# Designing a minibinder along a strand of a Uma2 family endonuclease

Let us begin with a methionine. It sat on a strand of our target, a Uma2 family endonuclease from Sphingomonas, where a 65-residue minibinder could reach both its backbone and its flexible, oily side chain. Every structure and every effect on binding here came from computation, not experiment.

The target: MATPFANDSADGKVDIDAFLDMDFGGRKAELDDGVIFMMAGGSMEHAGVAANIIMTLGPKLRGTGCRPFGSDLAVQTGPRSIRYPDVSIFCRPHADDGDRNKLIGQPRAVFEVLSPSTMLLDERTKVPEYQALADVQDIVLIDPDTRRVRHIRRTGPHGWSDQWVETGAIQLASVGLDLLLDDLFAQD

The starting binder: MKYYLIRFSADNFEISFTEPDKPPFKIVPLDNYYTVVLVFDDEDENYEEDLKEIIEIVKKILKKL

A model of the two together, with the target as the first chain:
């Protein structure tokens, strides 16, 4: 439907269906409670870390019913909120509503590669949103500048542990796998 | 890093530059307007060209709607 405009919106907010049908010309955009956030540029360093996560976890997940997805898969986190985590893991995913790069259900794990421009948004807005998703077991924030990882792990329906890890591995409860920091930050 | 607010109604297209507060900042909803937040790296030498391109994309999206 191409007819809903600002005059038809009770609160000036963009709904999910309208947002998912928009063409941002290849640029990244997210929906934050009906407000479009659009990024002007990207980072090759952050793309490398995301690729490392997928290359490390993907082969280990084959046959389990779980798989990683890159940053083009939409995750609905609220009535008018859509996020595109750098990596998300879904188990037994089912496509929804045609080919709009959105799945039925929720991820088991989400990964965000931090940058100076997104760090506060990721930490203050997105983490609580991901925590409110019932299926999410692991939220991983990766700071490539300091080579540190913040691992927020569900310990109960409303309980979480929240640890910065600087060496070794994090243990992903979502999939029962270890993720080594050396693999995460590998440059070759 | 610079932040730009574009507000668009069915009858009007307005561009306002919000003074850069660091995120997260509160976006006050305005009835009859859609709001788009543009996030730019002001250390990018091409940001003016990126801004022009992004504004045209936003105009196309909002006008099509």
């Amino acid at each position: 439907m191409a007819t809903p405009f600002a005059n038809d919106s009770a609160d000036g907010k963009v709904d999910i269906d309208a947002f998912l049908d928009m063409d941002f010309g290849g640029r990244k955009a997210e929906l934050d409670d009906g407000v479009i956030f659009m990024m002007a540029g990207g980072s090759m360093e952050h793309a490398g870390v995301a690729a490392n996560i997928i290359m490390t976890l993907g082969p280990k997940l084959r046959g389990t019913g779980c798989r990683p997805f890159g940053s083009d898969l939409a995750v609905q986190t609220g009535p008018r909120s859509i996020r595109y985590p750098d990596v998300s893991i879904f188990c037994r995913p089912h496509a929804d509503d045609g080919d709009r790069n959105k799945l039925i259900g929720q991820p088991r794990a989400v990964f965000e590669v931090l940058s100076p421009s997104t760090m506060l948004l990721d930490e203050r807005t997105k983490v609580p949103e991901y925590q409110a998703l019932a299926d999410v077991q692991d939220i991983v924030l990766i700071d490539p500048d300091t080579r540190r990882v913040r691992h927020i792990r569900r310990t109960g329906p409303h309980g979480w542990s929240d640890q910065w890890v600087e060496t070794g591995a994090i243990q992903l409860a979502s999939v029962g796998l270890d993720l080594l920091l050396d693999d995460l930050f590998a440059q070759d | 890093m610079k932040y730009y607010l574009i507000r668009f109604s069915a009858d009007n297209f307005e561009i306002s530059f919000t003074e850069p507060d660091k995120p997260p900042f509160k976006i006050v909803p305005l009835d009859n307007y859609y709001t788009v937040v543009l996030v730019f790296d002001d250390e990018d030498e091409n940001y003016e060209e990126d801004l022009k391109e992004i504004i045209e994309i936003v105009k196309k999206i909002l006008k099509k709607l």

That methionine was the target's Met38. The binder's third strand paired with the target's Ile36, Met38 and Ala40, while its helix lay against the target's Met22, Phe24 and Arg27. A script chose replacements in the binder, and each trial built on the best design so far, the template.

## Pro24→Gln/Tyr34→Arg

In silico, this pair lowered affinity for the target. The binder's Tyr34 had rested against the target's Phe5 and Val14, while its Pro24 only grazed the target. The variant could not be placed reliably. Putting a charge against that oily patch may have been costly, though neither replacement was tested alone.

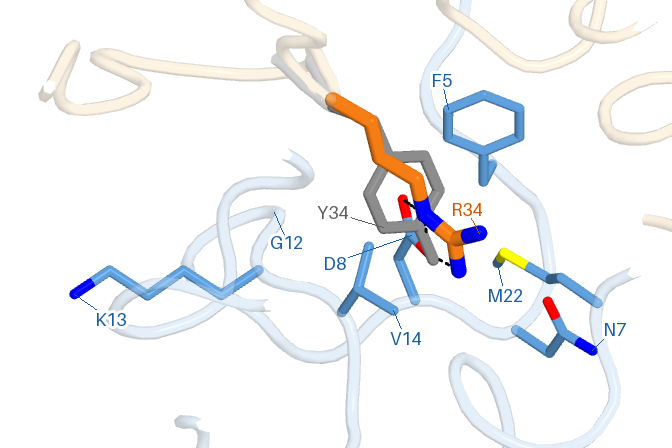
Tyr34→Arg near the target's Phe5 and Val14, with the old side chain gray, the new one orange and the target's residues blue. Throughout, dashed lines are the polar contacts of just the one model drawn; the text counts only contacts that most of the models share.

## Ala10→Ile/Asn32→Gly

This change seemed to do nothing for predicted binding. Both new loop residues merely brushed the target's Ala10. The binder's tail gained contacts with the target's Phe5 and Asn7, to no evident benefit, and the template stayed.

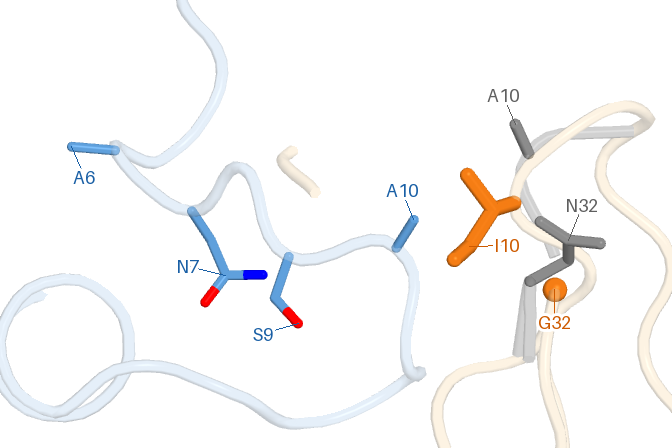
Asn32→Gly and Ala10→Ile near the target's Asn7 and Ala10.

## Thr35→Ala

This variant's predicted affinity sank below the template's. The binder's threonine had touched the target's Val35 and made a backbone hydrogen bond to its Ile36. With alanine, no dependable pose emerged. Perhaps this template needed threonine's extra bulk or its preference for strands.

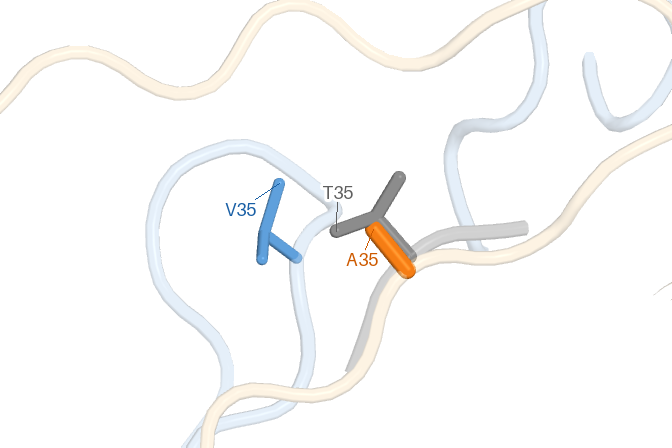
Thr35→Ala beside the target's Val35.

## Asp31→Ser/Val37→Gln/Leu65→Pro

With these replacements, the modelled complex seemed more loosely bound, and its arrangement became uncertain. The binder's Val37 had leaned on the target's Phe37, and its Leu65 on the target's Phe5 and Met22. Polar glutamine or rigid proline could have spoiled those hydrophobic contacts.

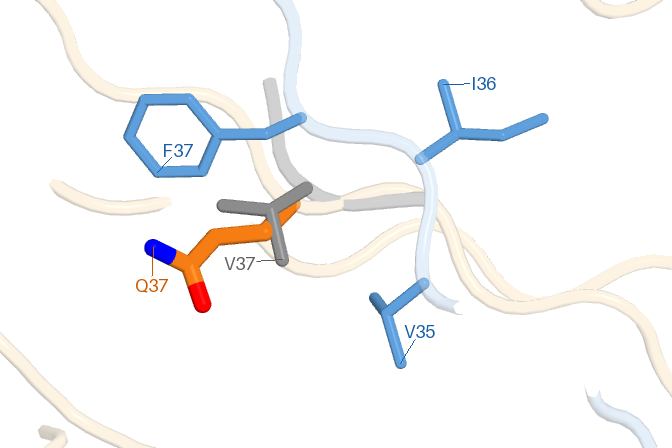
Val37→Gln beside the target's Val35, Ile36 and Phe37.

## Pro23→Ala/Ile57→Gln/Lys63→Arg

Predicted affinity after this trial stood far below the template's, with no trustworthy pose. Of the three original residues, only Ile57 had made a firm contact, against the target's Phe24. Losing that nonpolar fit was a plausible cause, but an unproven one.

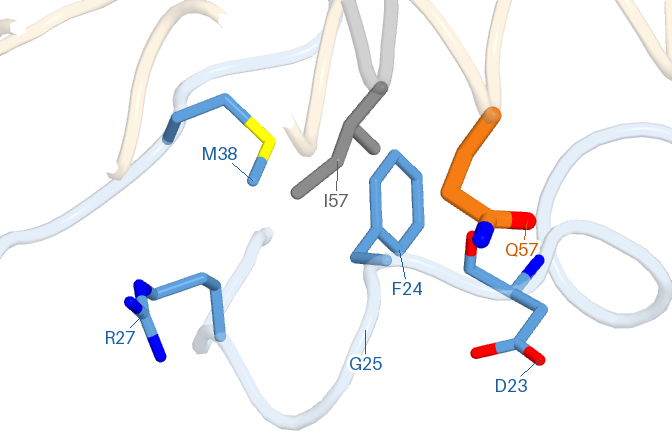
Ile57→Gln near the target's Phe24 and Arg27.

## Asp31→Tyr/Val37→Ile/Leu65→Tyr

In silico, these replacements weakened binding, and the binder found no settled position. Isoleucine preserved the chemistry facing the target's Phe37, so suspicion fell more on the bulky tyrosines, especially the one replacing Leu65 beside the target's Phe5 and Met22.

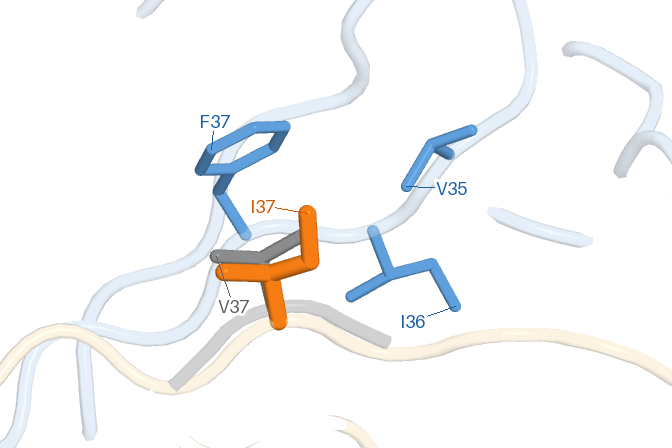
Val37→Ile beside the target's Val35, Ile36 and Phe37.

## Val37→Ile/Val39→Glu/Ile54→Phe

This change seemed to help predicted binding, and it became the template. The binder's Ile37 kept valine's backbone bonds and its contact with the target's Phe37, so isoleucine was evidently tolerable. Glu39 gave up a backbone-to-backbone bond with the target's Ala40 but reached that backbone with its side chain. Phe54 lay against the target's Arg27, a common partner for aromatic rings, while the binder's Asp50 lost its salt bridge to that arginine. The credit could not be divided.

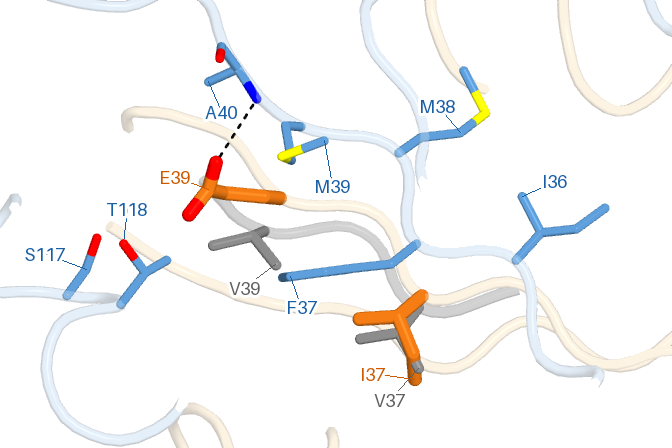
Val39→Glu and Val37→Ile along the target's Ile36 to Ala40, near its Ser117.

## Ala10→Ile/Pro20→Ile

This variant's computed affinity rose above the template's, and both replacements were kept. Neither position steadily touched the target, before or after. Elsewhere, the binder's Phe25 met the target's Arg124 and its Glu39 hydrogen-bonded to the target's Ser117, while its Pro23 lost contacts. The benefit was presumably indirect, through a shift in pose.

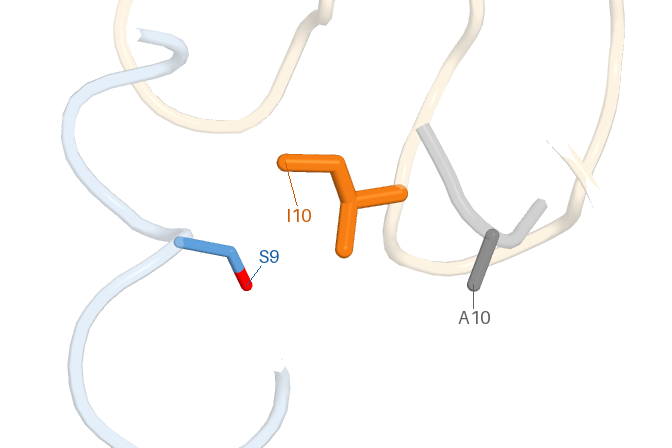
Ala10→Ile near the target's Ser9, with the old binder laid onto the new pose.

## Ile57→His

With histidine, the modelled complex seemed just as tightly bound, so isoleucine stayed. The ring maintained contact with the target's Phe24 and added a hydrogen bond to the backbone of its Asp23, but the binder's Leu38 lost touch with the target's Met38. Gain and loss may have cancelled. Polarity alone, then, did not rule a residue out here.

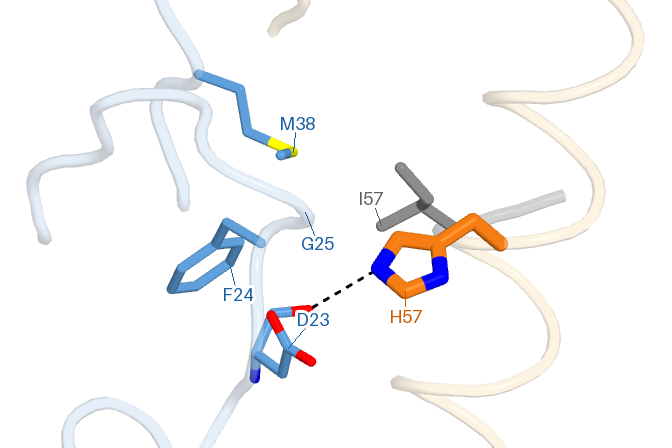
Ile57→His near the target's Asp23 and Phe24.

## Asp31→Pro/Val36→Ala/Leu62→Phe

Predicted affinity after these replacements stood above the template's, and all were carried forward. The binder's Pro31 remained peripheral. Its Ala36 still touched the target's Ile36 but no longer reached the target's Met38. Phe62 now met that same isoleucine, where leucine had made no steady contact. Shrinking one side chain may have made room for the ring.

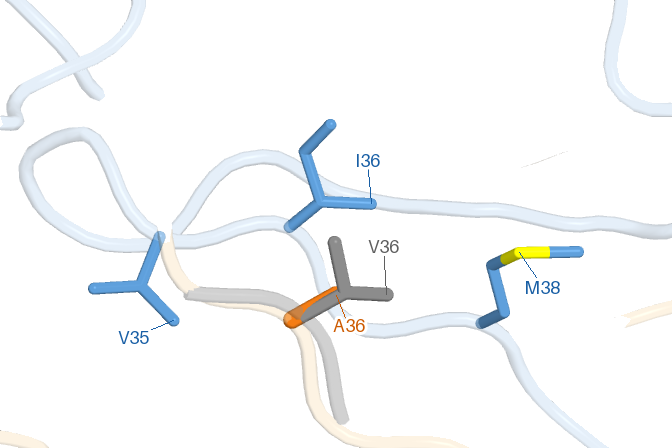
Val36→Ala beside the target's Ile36 and Met38.

## Glu39→Arg/Asp50→Glu/Phe62→Tyr

In silico, this combination lowered affinity sharply. The binder's Arg39 preserved the strand pairing but lost glutamate's side-chain hydrogen bonds to the target's Ala40 and Ser117, probably because arginine donates such bonds where glutamate accepts them. Glu50 made no steady contact, and Tyr62 still touched the target's Ile36.

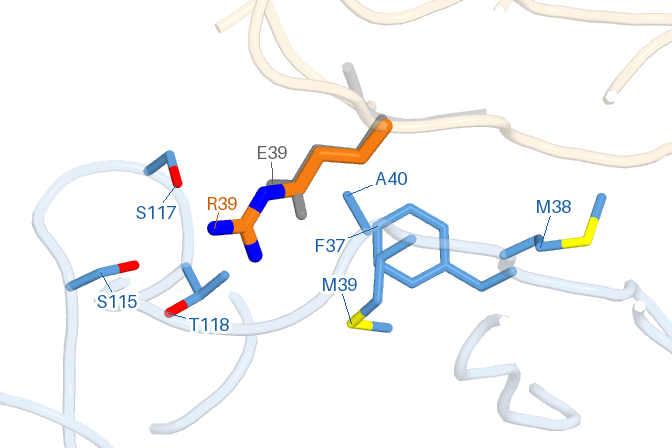
Glu39→Arg near the target's Met39, Ala40 and Ser117.

## Asp50→Gln/Phe62→Tyr

This change seemed to hurt predicted binding. The binder's Gln50, like aspartate, only skimmed the target's Arg27, while Tyr62 now scarcely reached the target's Ile36. A hydroxyl may suit that hydrophobic spot poorly, although both tyrosine trials also changed binder position 50.

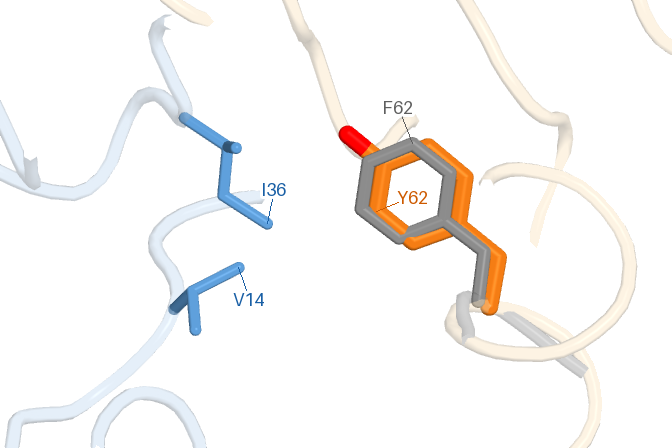
Phe62→Tyr near the target's Val14 and Ile36.

## Leu5→Tyr/Thr35→Ala/Phe40→Ile

This variant's predicted affinity rose above the template's, and it took over. The binder's Tyr5 and Ile40 made no steady target contact, and its Pro29 newly met the target's Gly12. Ala35 retained threonine's contacts with the target's Val35 and Ile36. Notice that this same replacement had hurt on its own, so its effect apparently depended on context. The contacts did little to explain the gain.

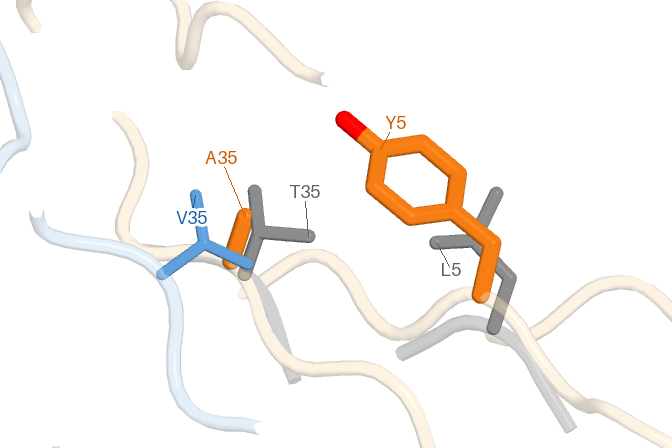
Thr35→Ala and Leu5→Tyr, with the target's Val35.

## Val58→Leu

With leucine, the modelled complex seemed more tightly bound, giving a new template. Valine on the binder's helix had hardly reached the target's Met38, whereas the longer leucine nestled against it. This replacement came alone, so the credit was its own, most likely for improved hydrophobic packing.

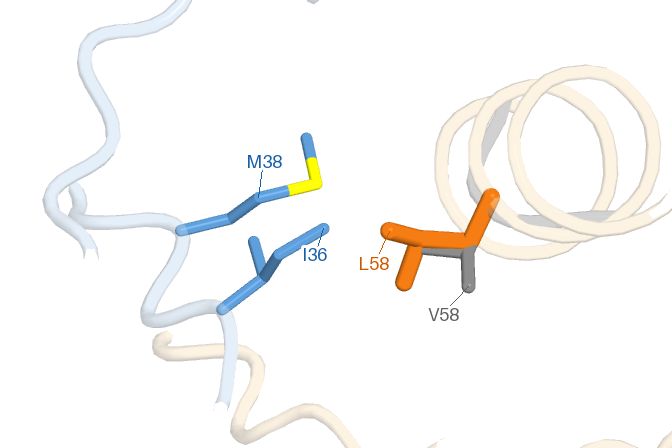
Val58→Leu near the target's Ile36 and Met38.

## Ala36→Val/Leu38→Arg

Predicted affinity after this pair stood level with the template's, and neither was adopted. The binder's Val36 touched the target's Ile36, as alanine had. Arg38 still lay on the target's Met38 but brought positive charge near the target's Arg27. The binder's Asp50 regained its salt bridge, while its Leu58 lost the methionine, perhaps an even trade.

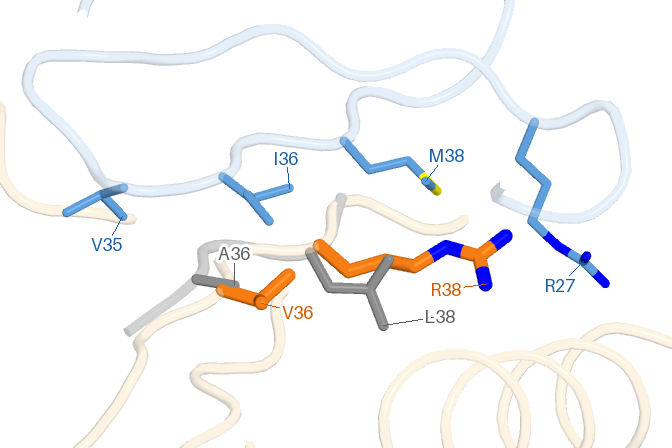
Leu38→Arg and Ala36→Val near the target's Arg27, Ile36 and Met38.

## What the target wanted

The best design was the template left by Val58→Leu. It had a confidently modelled interface and was predicted to bind far better than the start.

Its sequence: MKYYYIRFSIDNFEISFTEIDKPPFKIVPLPNYYAAILEIDDEDENYEEDLKEFIEILKKIFKKL

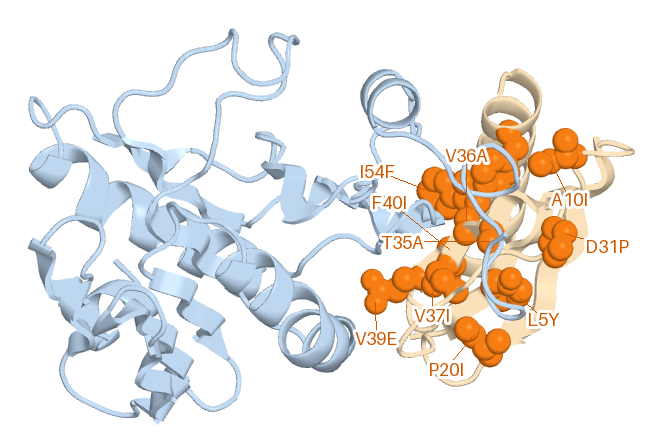
The whole final complex, with the target pale blue, the binder pale orange and the side chains that differ from the start as orange spheres.

The predictions favored a paired strand at binder positions 35 to 39, with a branched hydrophobic residue at 37 against the target's Phe37. At 39 they favored glutamate, able to accept hydrogen bonds from the target's Ala40 and Ser117. Alanine sufficed at 35 and 36 in the later templates.

Around that strand, they favored nonpolar cover. The binder's Leu38, Phe54 and Leu58 surrounded the target's Met38, with leucine at 58 the best-supported single choice. The binder's Phe62 covered the target's Ile36, and its Ile57, Ile61 and Leu65 lined the target's Met22 and Phe24.

They disfavored variants carrying arginine at binder position 34 or 39, glutamine at 37 or 57, tyrosine at 62, or proline or tyrosine at 65, although each was tested only alongside other replacements. A new hydrogen bond or salt bridge brought no predicted gain when it came with less packing on the target's Met38.